# Side-chain preferences of a minibinder against ferredoxin

The target was ferredoxin, with the sequence: MSVKLQPNMMQNAYDIKICEDYWAYDNESYYIAHVETVCEKYKISPQLLFETIGECFAYLDDVRCEYCGYVCPLQIPADIPYMRSKDSWCCEVCEHAVWREHNHR

The starting minibinder had the sequence: MSPSERERRQEAFNRGVDEGALDIWAFGVSFVSNGGDVEEGRRRAEEILREYARNLRPPSAESLKRFLDEVFDELAERAAAQ

Here is the predicted structure of the unmutated complex.
Amino acid sequence: MSVKLQPNMMQNAYDIKICEDYWAYDNESYYIAHVETVCEKYKISPQLLFETIGECFAYLDDVRCEYCGYVCPLQIPADIPYMRSKDSWCCEVCEHAVWREHNHR
Amino acid sequence: MSPSERERRQEAFNRGVDEGALDIWAFGVSFVSNGGDVEEGRRRAEEILREYARNLRPPSAESLKRFLDEVFDELAERAAAQ
Repeated sequence: MSVKLQPNMMQNAYDIKICEDYWAYDNESYYIAHVETVCEKYKISPQLLFETIGECFAYLDDVRCEYCGYVCPLQIPADIPYMRSKDSWCCEVCEHAVWREHNHR
Repeated sequence: MSPSERERRQEAFNRGVDEGALDIWAFGVSFVSNGGDVEEGRRRAEEILREYARNLRPPSAESLKRFLDEVFDELAERAAAQ
């Protein structure tokens, strides 16, 4: 899995490591157990974990928008196998831009 | 499309799912850990999903549904193993 991360500029090295461990989830193990393991490792609550990972932008750089080539943003780990199963993908920005062009001169 | 407009749209898109995922997680794990029935928990979590889905675009609502199913499928497996 080649999940890429772009942390918020306010996140320190500790926060980044948490995000790396969270997204290292392999989708073959149990998700709740994975979250519990990360929380135990860093001595944090699940709420703090979710707040921390929510500040970090996660994406796939090997799944690209068919129109502009932009990387595929991820919201949850289950998105990884889902997005990789698709033949093609159009990002929201390009989808909106196509709609505007169609409805304007 | 400007890069900053692209980033703003992606951030708004992501934020809604993140908030829903936390609410579903917090409810589900707590409810079942306190002895709640897993399928009753799933029904209640689906109500939470519906509220978030009102303001989510279809791909985000589908992501949140996949999250809910993964969480509650695992909770059901834990309950059956006990």

All structures and mutational effects described here came from computation, and none was measured in the laboratory.

## The surface around target Phe50, Gln75 and Ile76

The starting design served as the first parent. Its Phe67, in helix 3, lay against target Tyr31, Phe50 and Ile76, and was mutated to Lys. The variant was a far poorer predicted binder and was set aside. It could not be placed reliably on the target, probably because a charged amine was ill suited to the hydrophobic patch that the ring had covered.

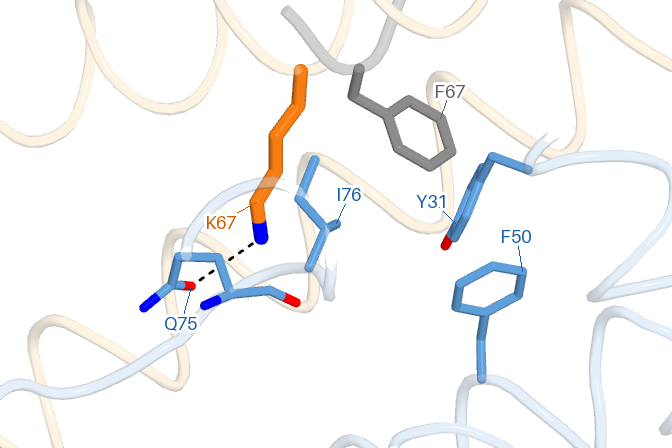
Phe67 to Lys, with the old side chain in gray, the new one in orange, and target Tyr31, Phe50, Gln75 and Ile76 in blue. In every panel, a dashed line is a polar contact in that particular model; the text goes by what most predictions agree on, which may be fewer bonds.

The next variant combined Phe13 to Ala in helix 1 with Ser63 to Ala in helix 3. Phe13 had touched target Gln75 and bonded to it through its own backbone, while Ser63 had contacted target Ile76 and hydrogen-bonded to Asp79. Predicted binding was essentially unchanged, and the parent was kept. Ala13 only grazed target Gln75, and Ala63 still met Ile76 but lost the hydrogen bond. Either the lost contacts mattered little or the mutations offset each other.

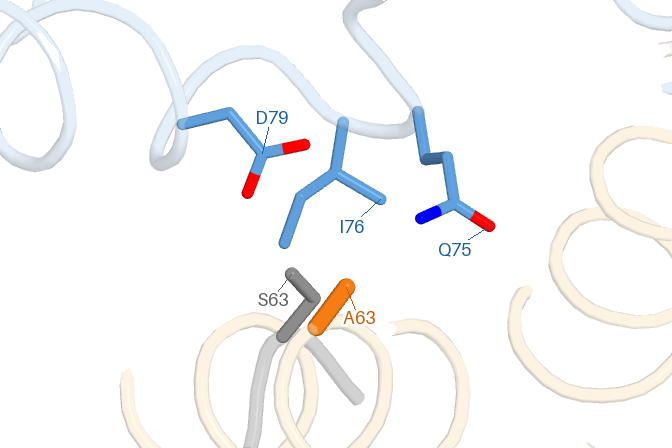
Ser63 to Ala beside target Gln75, Ile76 and Asp79.

Arg66 to Tyr was paired with Phe67 to Tyr. Arg66 had formed a salt bridge with target Asp79 and leaned on Tyr82, next to the hydrophobic contacts of binder Phe67. The predicted effect was strongly negative, and no dependable bound arrangement emerged. Loss of the charge pair or burial of a hydroxyl at position 67 could have been responsible.

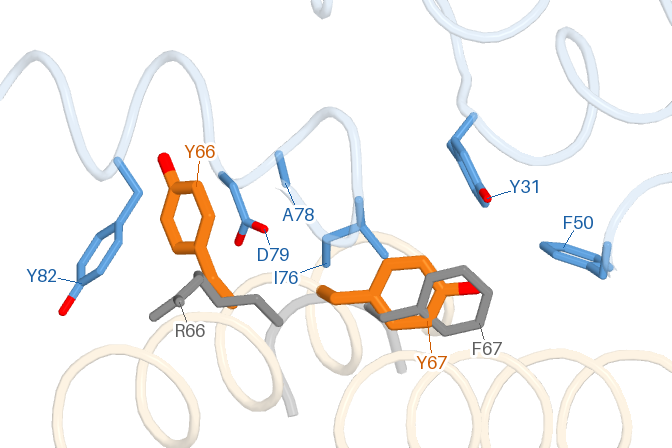
Arg66 to Tyr and Phe67 to Tyr near target Tyr31, Phe50, Ile76, Asp79 and Tyr82.

In helix 1, Asp18, which scarcely reached target Gly54 and Gln75, was mutated to Gln. This variant was a far better predicted binder and became the parent. Gln18 settled against target Phe50, Ile53 and Gly54 and hydrogen-bonded to the backbone of Gln75, while binder Asn14 gained bonds to the backbone of target Ile53 and Gly54. The longer, neutral amide probably supplied both the reach and the hydrogen-bond donor that Asp lacked.

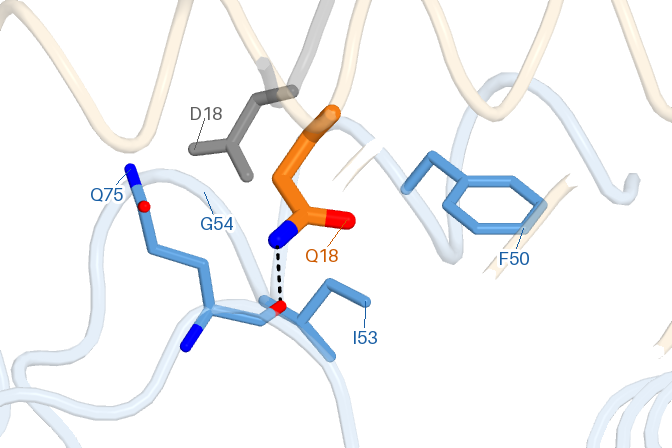
Asp18 to Gln among target Phe50, Ile53, Gly54 and Gln75.

## Target backbone sites and the Asp79 region

On the Gln18 parent, Ser63 to Arg was combined with Glu74 to Ile. Ser63 had bonded to target Asp79, and Glu74, further along helix 3, had touched target Tyr30 and Ile32 and bonded to the backbone of Tyr31, Ile32 and Ala33. The result was a much poorer predicted binder, for which no trustworthy complex was obtained. Ile could not have replaced a carboxylate that appeared to cap a target helix, although the bulk of Arg63 may also have interfered.

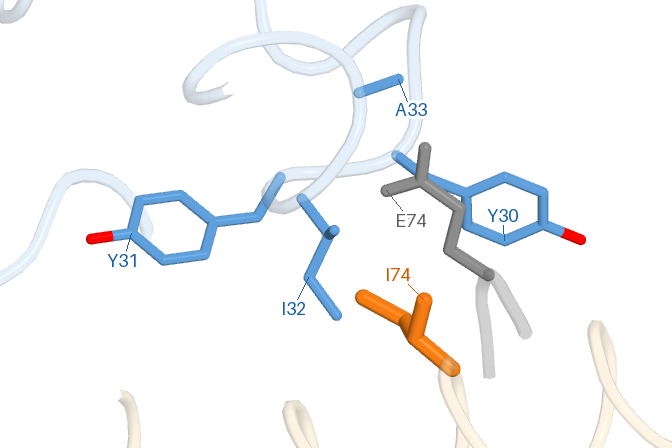
Glu74 to Ile beside target Tyr30, Tyr31, Ile32 and Ala33.

Another variant carried Gln18 to Glu and Asp23 to Glu. Gln18 had linked the target Phe50 region to the Gln75 backbone, whereas Asp23 had no lasting target contact. A large negative effect was predicted. Glu18 bonded to the backbone of target Glu51 instead of Gln75, binder Asn14 lost its bonds to target Ile53 and Gly54, and Glu23 remained unengaged. The missing amide donor at position 18 was the likelier cause, though it was not tested alone.

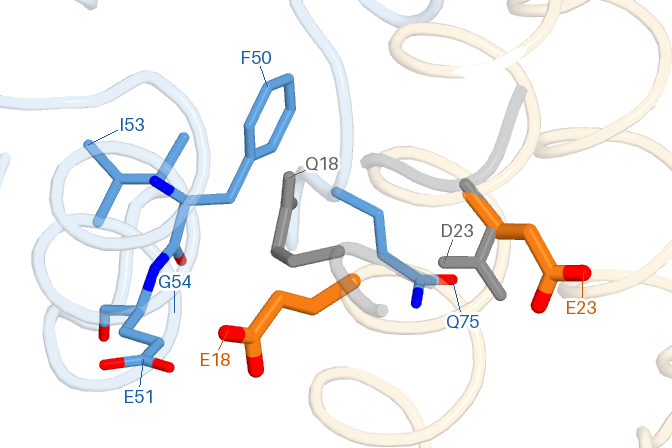
Gln18 to Glu and Asp23 to Glu, with target Phe50, Glu51, Ile53, Gly54 and Gln75.

Binder Arg66, the partner of target Asp79 and Tyr82, was then mutated to Gln. The variant was a poorer predicted binder than the parent. Gln66 rested against target Ile76 and Ala78, contacts that apparently did not compensate for the salt bridge and the packing against Tyr82.

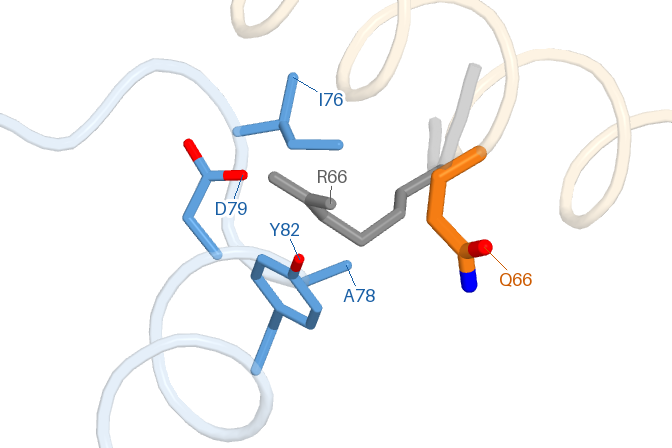
Arg66 to Gln near target Ile76, Ala78, Asp79 and Tyr82.

Arg66 to Met placed a long nonpolar side chain at the same site beside target Asp79 and Tyr82. Its predicted effect was negative as well. Met66 preserved contact with target Tyr82 and added Ile76, so the loss common to both single substitutions was the salt bridge. This suggested that the positive charge itself mattered.

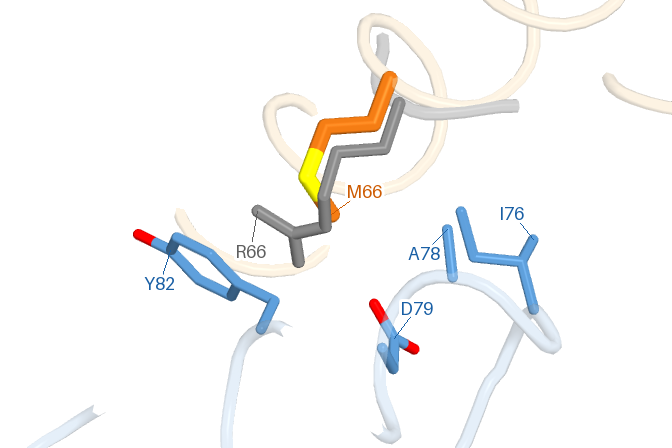
Arg66 to Met near target Ile76, Ala78, Asp79 and Tyr82.

Leu22 to Asp was tested together with Arg66 to Lys. Leu22, in helix 1, had covered target Pro46, Gln47 and Phe50, while Arg66 had paired with target Asp79. The combination gave a far poorer predicted binder, whose position on the target was uncertain. Because Lys retained a positive charge, a carboxylate facing a largely nonpolar surface was the more plausible cause, but the two mutations were not separated.

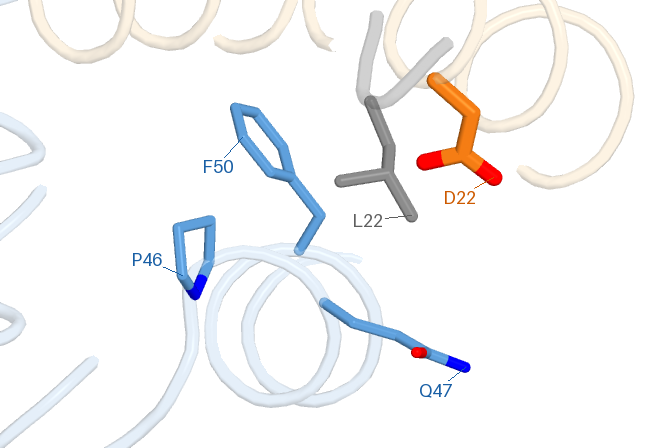
Leu22 to Asp, with the variant superimposed on the parent's pose, beside target Pro46, Gln47 and Phe50.

Asn14 to Tyr replaced the helix 1 residue that had touched target Gly54 and bonded to the backbone of Ile53 and Gly54. The predicted effect was negative. Tyr14 bonded to the backbone of target Ile53 and Cys56 and lay against Gly54, Cys56 and Gln75, but binder Gln10 and Phe13 lost their contacts with target Pro73 and Glu92, respectively. The ring may have been accommodated at the expense of its neighbours.

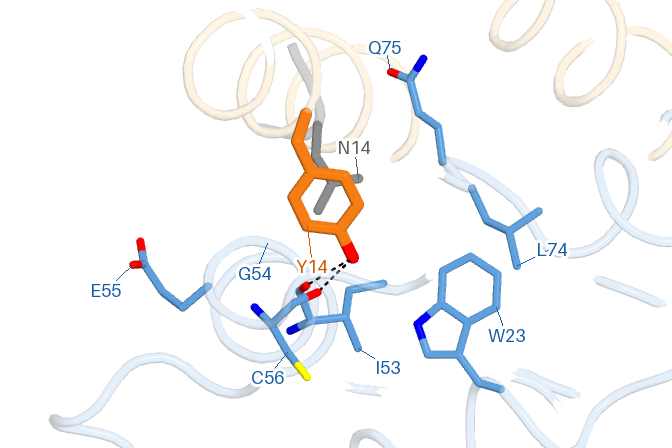
Asn14 to Tyr among target residues including Ile53, Gly54, Cys56 and Gln75.

Ser63, hydrogen-bonded to target Asp79 from early in helix 3, was mutated to Pro. The predicted effect was about neutral, and the Gln18 parent stayed in place. Pro63 touched target Gln75 and gave up the bond to Asp79. As the earlier variant containing Ala63 had hinted, that bond seemed dispensable.

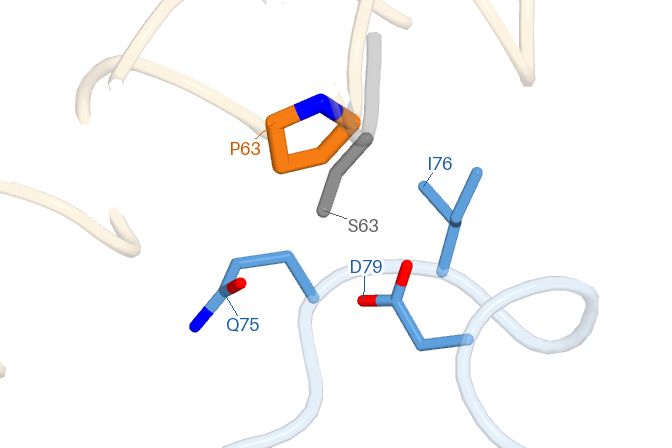
Ser63 to Pro beside target Gln75, Ile76 and Asp79.

## Contacts along binder helices 1 and 3

Arg15 to Tyr in helix 1 was combined with Glu70 to Pro in helix 3. Arg15 had formed a salt bridge with target Glu55, and Glu70 had rested on target Tyr31. This variant was a poorer predicted binder. Tyr15 made no persistent target contact, while Pro70 still met target Tyr31. The lost charge pair, strain from a proline well inside a helix, or both could have accounted for the decline.

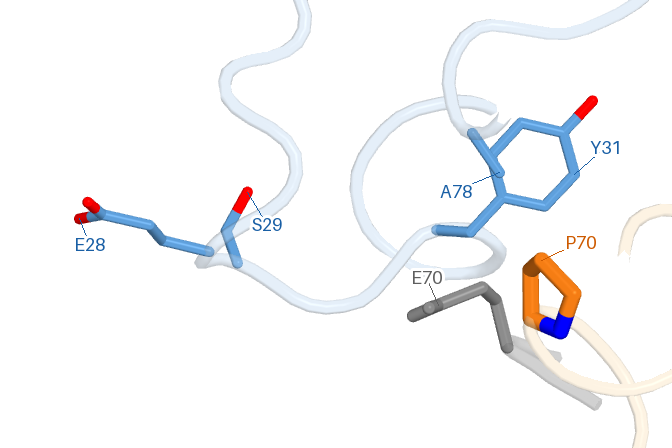
Glu70 to Pro near target Glu28, Ser29, Tyr31 and Ala78.

Phe13 to Ala was next examined alone. In the Gln18 parent, Phe13 had touched target Glu92 and bonded through its backbone to target Gln75. The predicted effect was positive, and Ala13 was carried forward with Gln18. Ala13 hardly contacted target Gln75; elsewhere, binder Val71 gained contact with target Tyr31 and binder Met1 lost target Val93. These shifts did not clearly explain the gain. The earlier neutral result with Ala13 had involved both a different parent and an accompanying mutation.

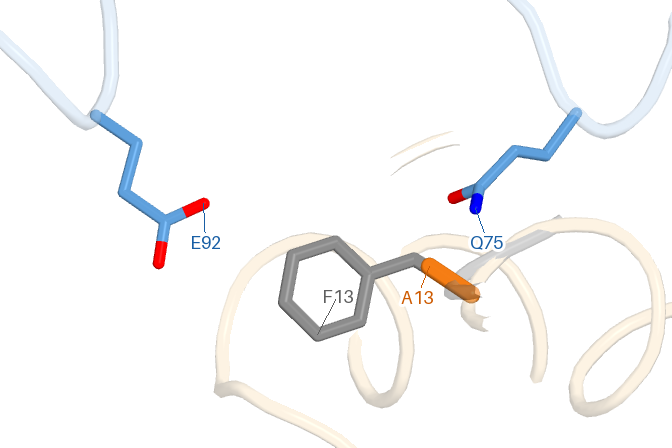
Phe13 to Ala with target Gln75 and Glu92.

Glu70 to Met and Leu75 to Tyr were introduced together in helix 3. In this parent, Glu70 had hydrogen-bonded to target Ser29 and touched Tyr31, and Leu75 had contacted target Ile32. The variant was a better predicted binder and became the parent. Met70 spanned target Tyr31 and Ala78, Tyr75 stayed on target Ile32, and binder Val17 and Arg66 gained contacts with target Ile76 and Ala78, respectively. Broader nonpolar packing was a reasonable explanation, although neither mutation could be credited separately.

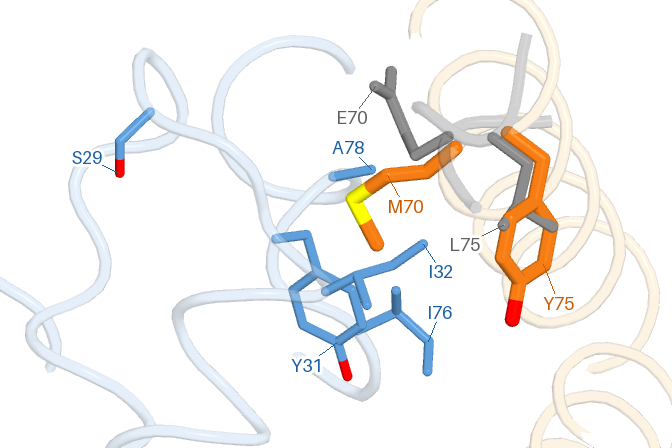
Glu70 to Met and Leu75 to Tyr near target Ser29, Tyr31, Ile32, Ile76 and Ala78.

At the binder's amino terminus, Met1, which had touched target Val93, was mutated to Arg. Predicted binding changed little, and the mutation was not retained. Arg1 merely brushed target Met9, suggesting that the terminal contact with Val93 contributed little.

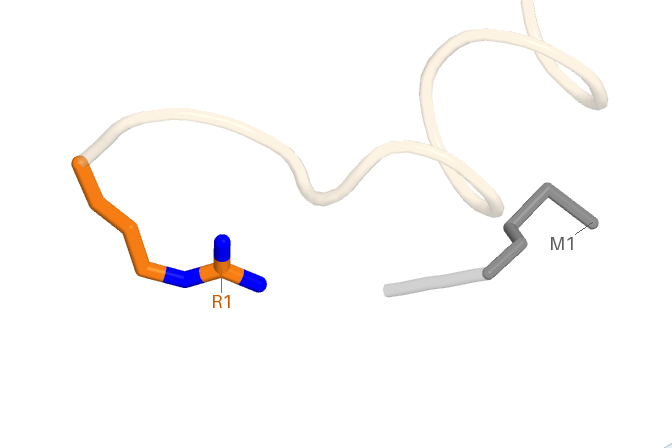
Met1 to Arg, with the parent superimposed on the variant's pose and no target residue near enough to be drawn.

Ala21 to Leu enlarged a helix 1 residue that sat against target Phe50. The predicted effect was strongly negative, so the parent was kept. Leu21 reached both target Phe50 and Ile76, but binder Asn14 lost its packing on target Gly54 and its bonds to the backbone of Ile53 and Gly54. The added bulk probably shifted helix 1 away from those hydrogen-bonding partners.

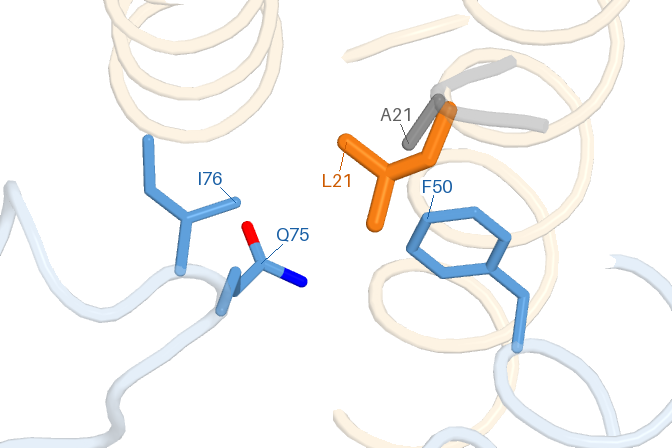
Ala21 to Leu beside target Phe50, Gln75 and Ile76.

## The interface as a whole

The best design combined Phe13 to Ala, Asp18 to Gln, Glu70 to Met and Leu75 to Tyr. It was a far better predicted binder than the starting design, and its interface was modelled with confidence.

Its sequence was: MSPSERERRQEAANRGVQEGALDIWAFGVSFVSNGGDVEEGRRRAEEILREYARNLRPPSAESLKRFLDMVFDEYAERAAAQ

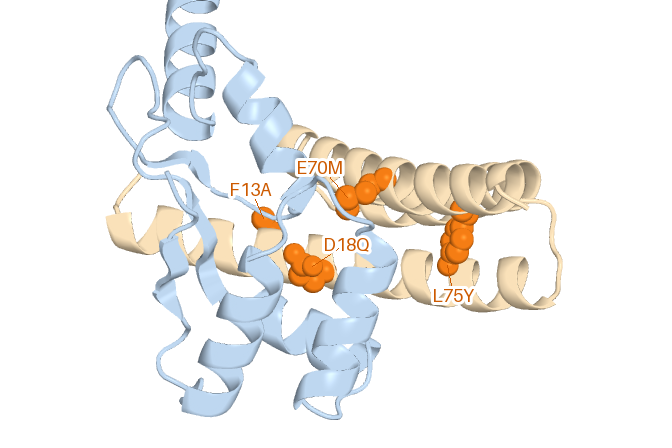
The final complex, with the target in pale blue, the binder in pale orange and the side chains that differ from the start as orange spheres.

The predictions favored a binder that covered the target's hydrophobic surface while hydrogen-bonding to its exposed backbone. In helix 1, this meant neutral amides at positions 14 and 18, facing target Ile53 and Gly54, and a small Ala21 against target Phe50. Nonpolar cover came from Leu22 and the unvaried Trp25 around target Pro46 and Phe50, and from Phe67 against target Tyr31, Phe50 and Ile76. Arg66 was preferred to Gln or Met opposite target Asp79. Ala was favored over Phe at position 13 in the Gln18 parent, and Met70 and Tyr75 were favored as a pair. Support for Leu22, for Glu74 at the backbone of target Tyr31 and Ile32, and for Arg15 opposite target Glu55 was less direct, since each was changed only in a double mutant. Binder positions 1 and 63 tolerated the single substitutions tried.

The predictions disfavored Lys at position 67, loss of the charge at 66 and added bulk at 14 or 21, and probably also acidic side chains at 18 or 22 and proline in the middle of helix 3. Larger side chains at positions 14 and 21 made new contacts yet gave poorer predicted binders, apparently because they disturbed the contacts of their neighbours.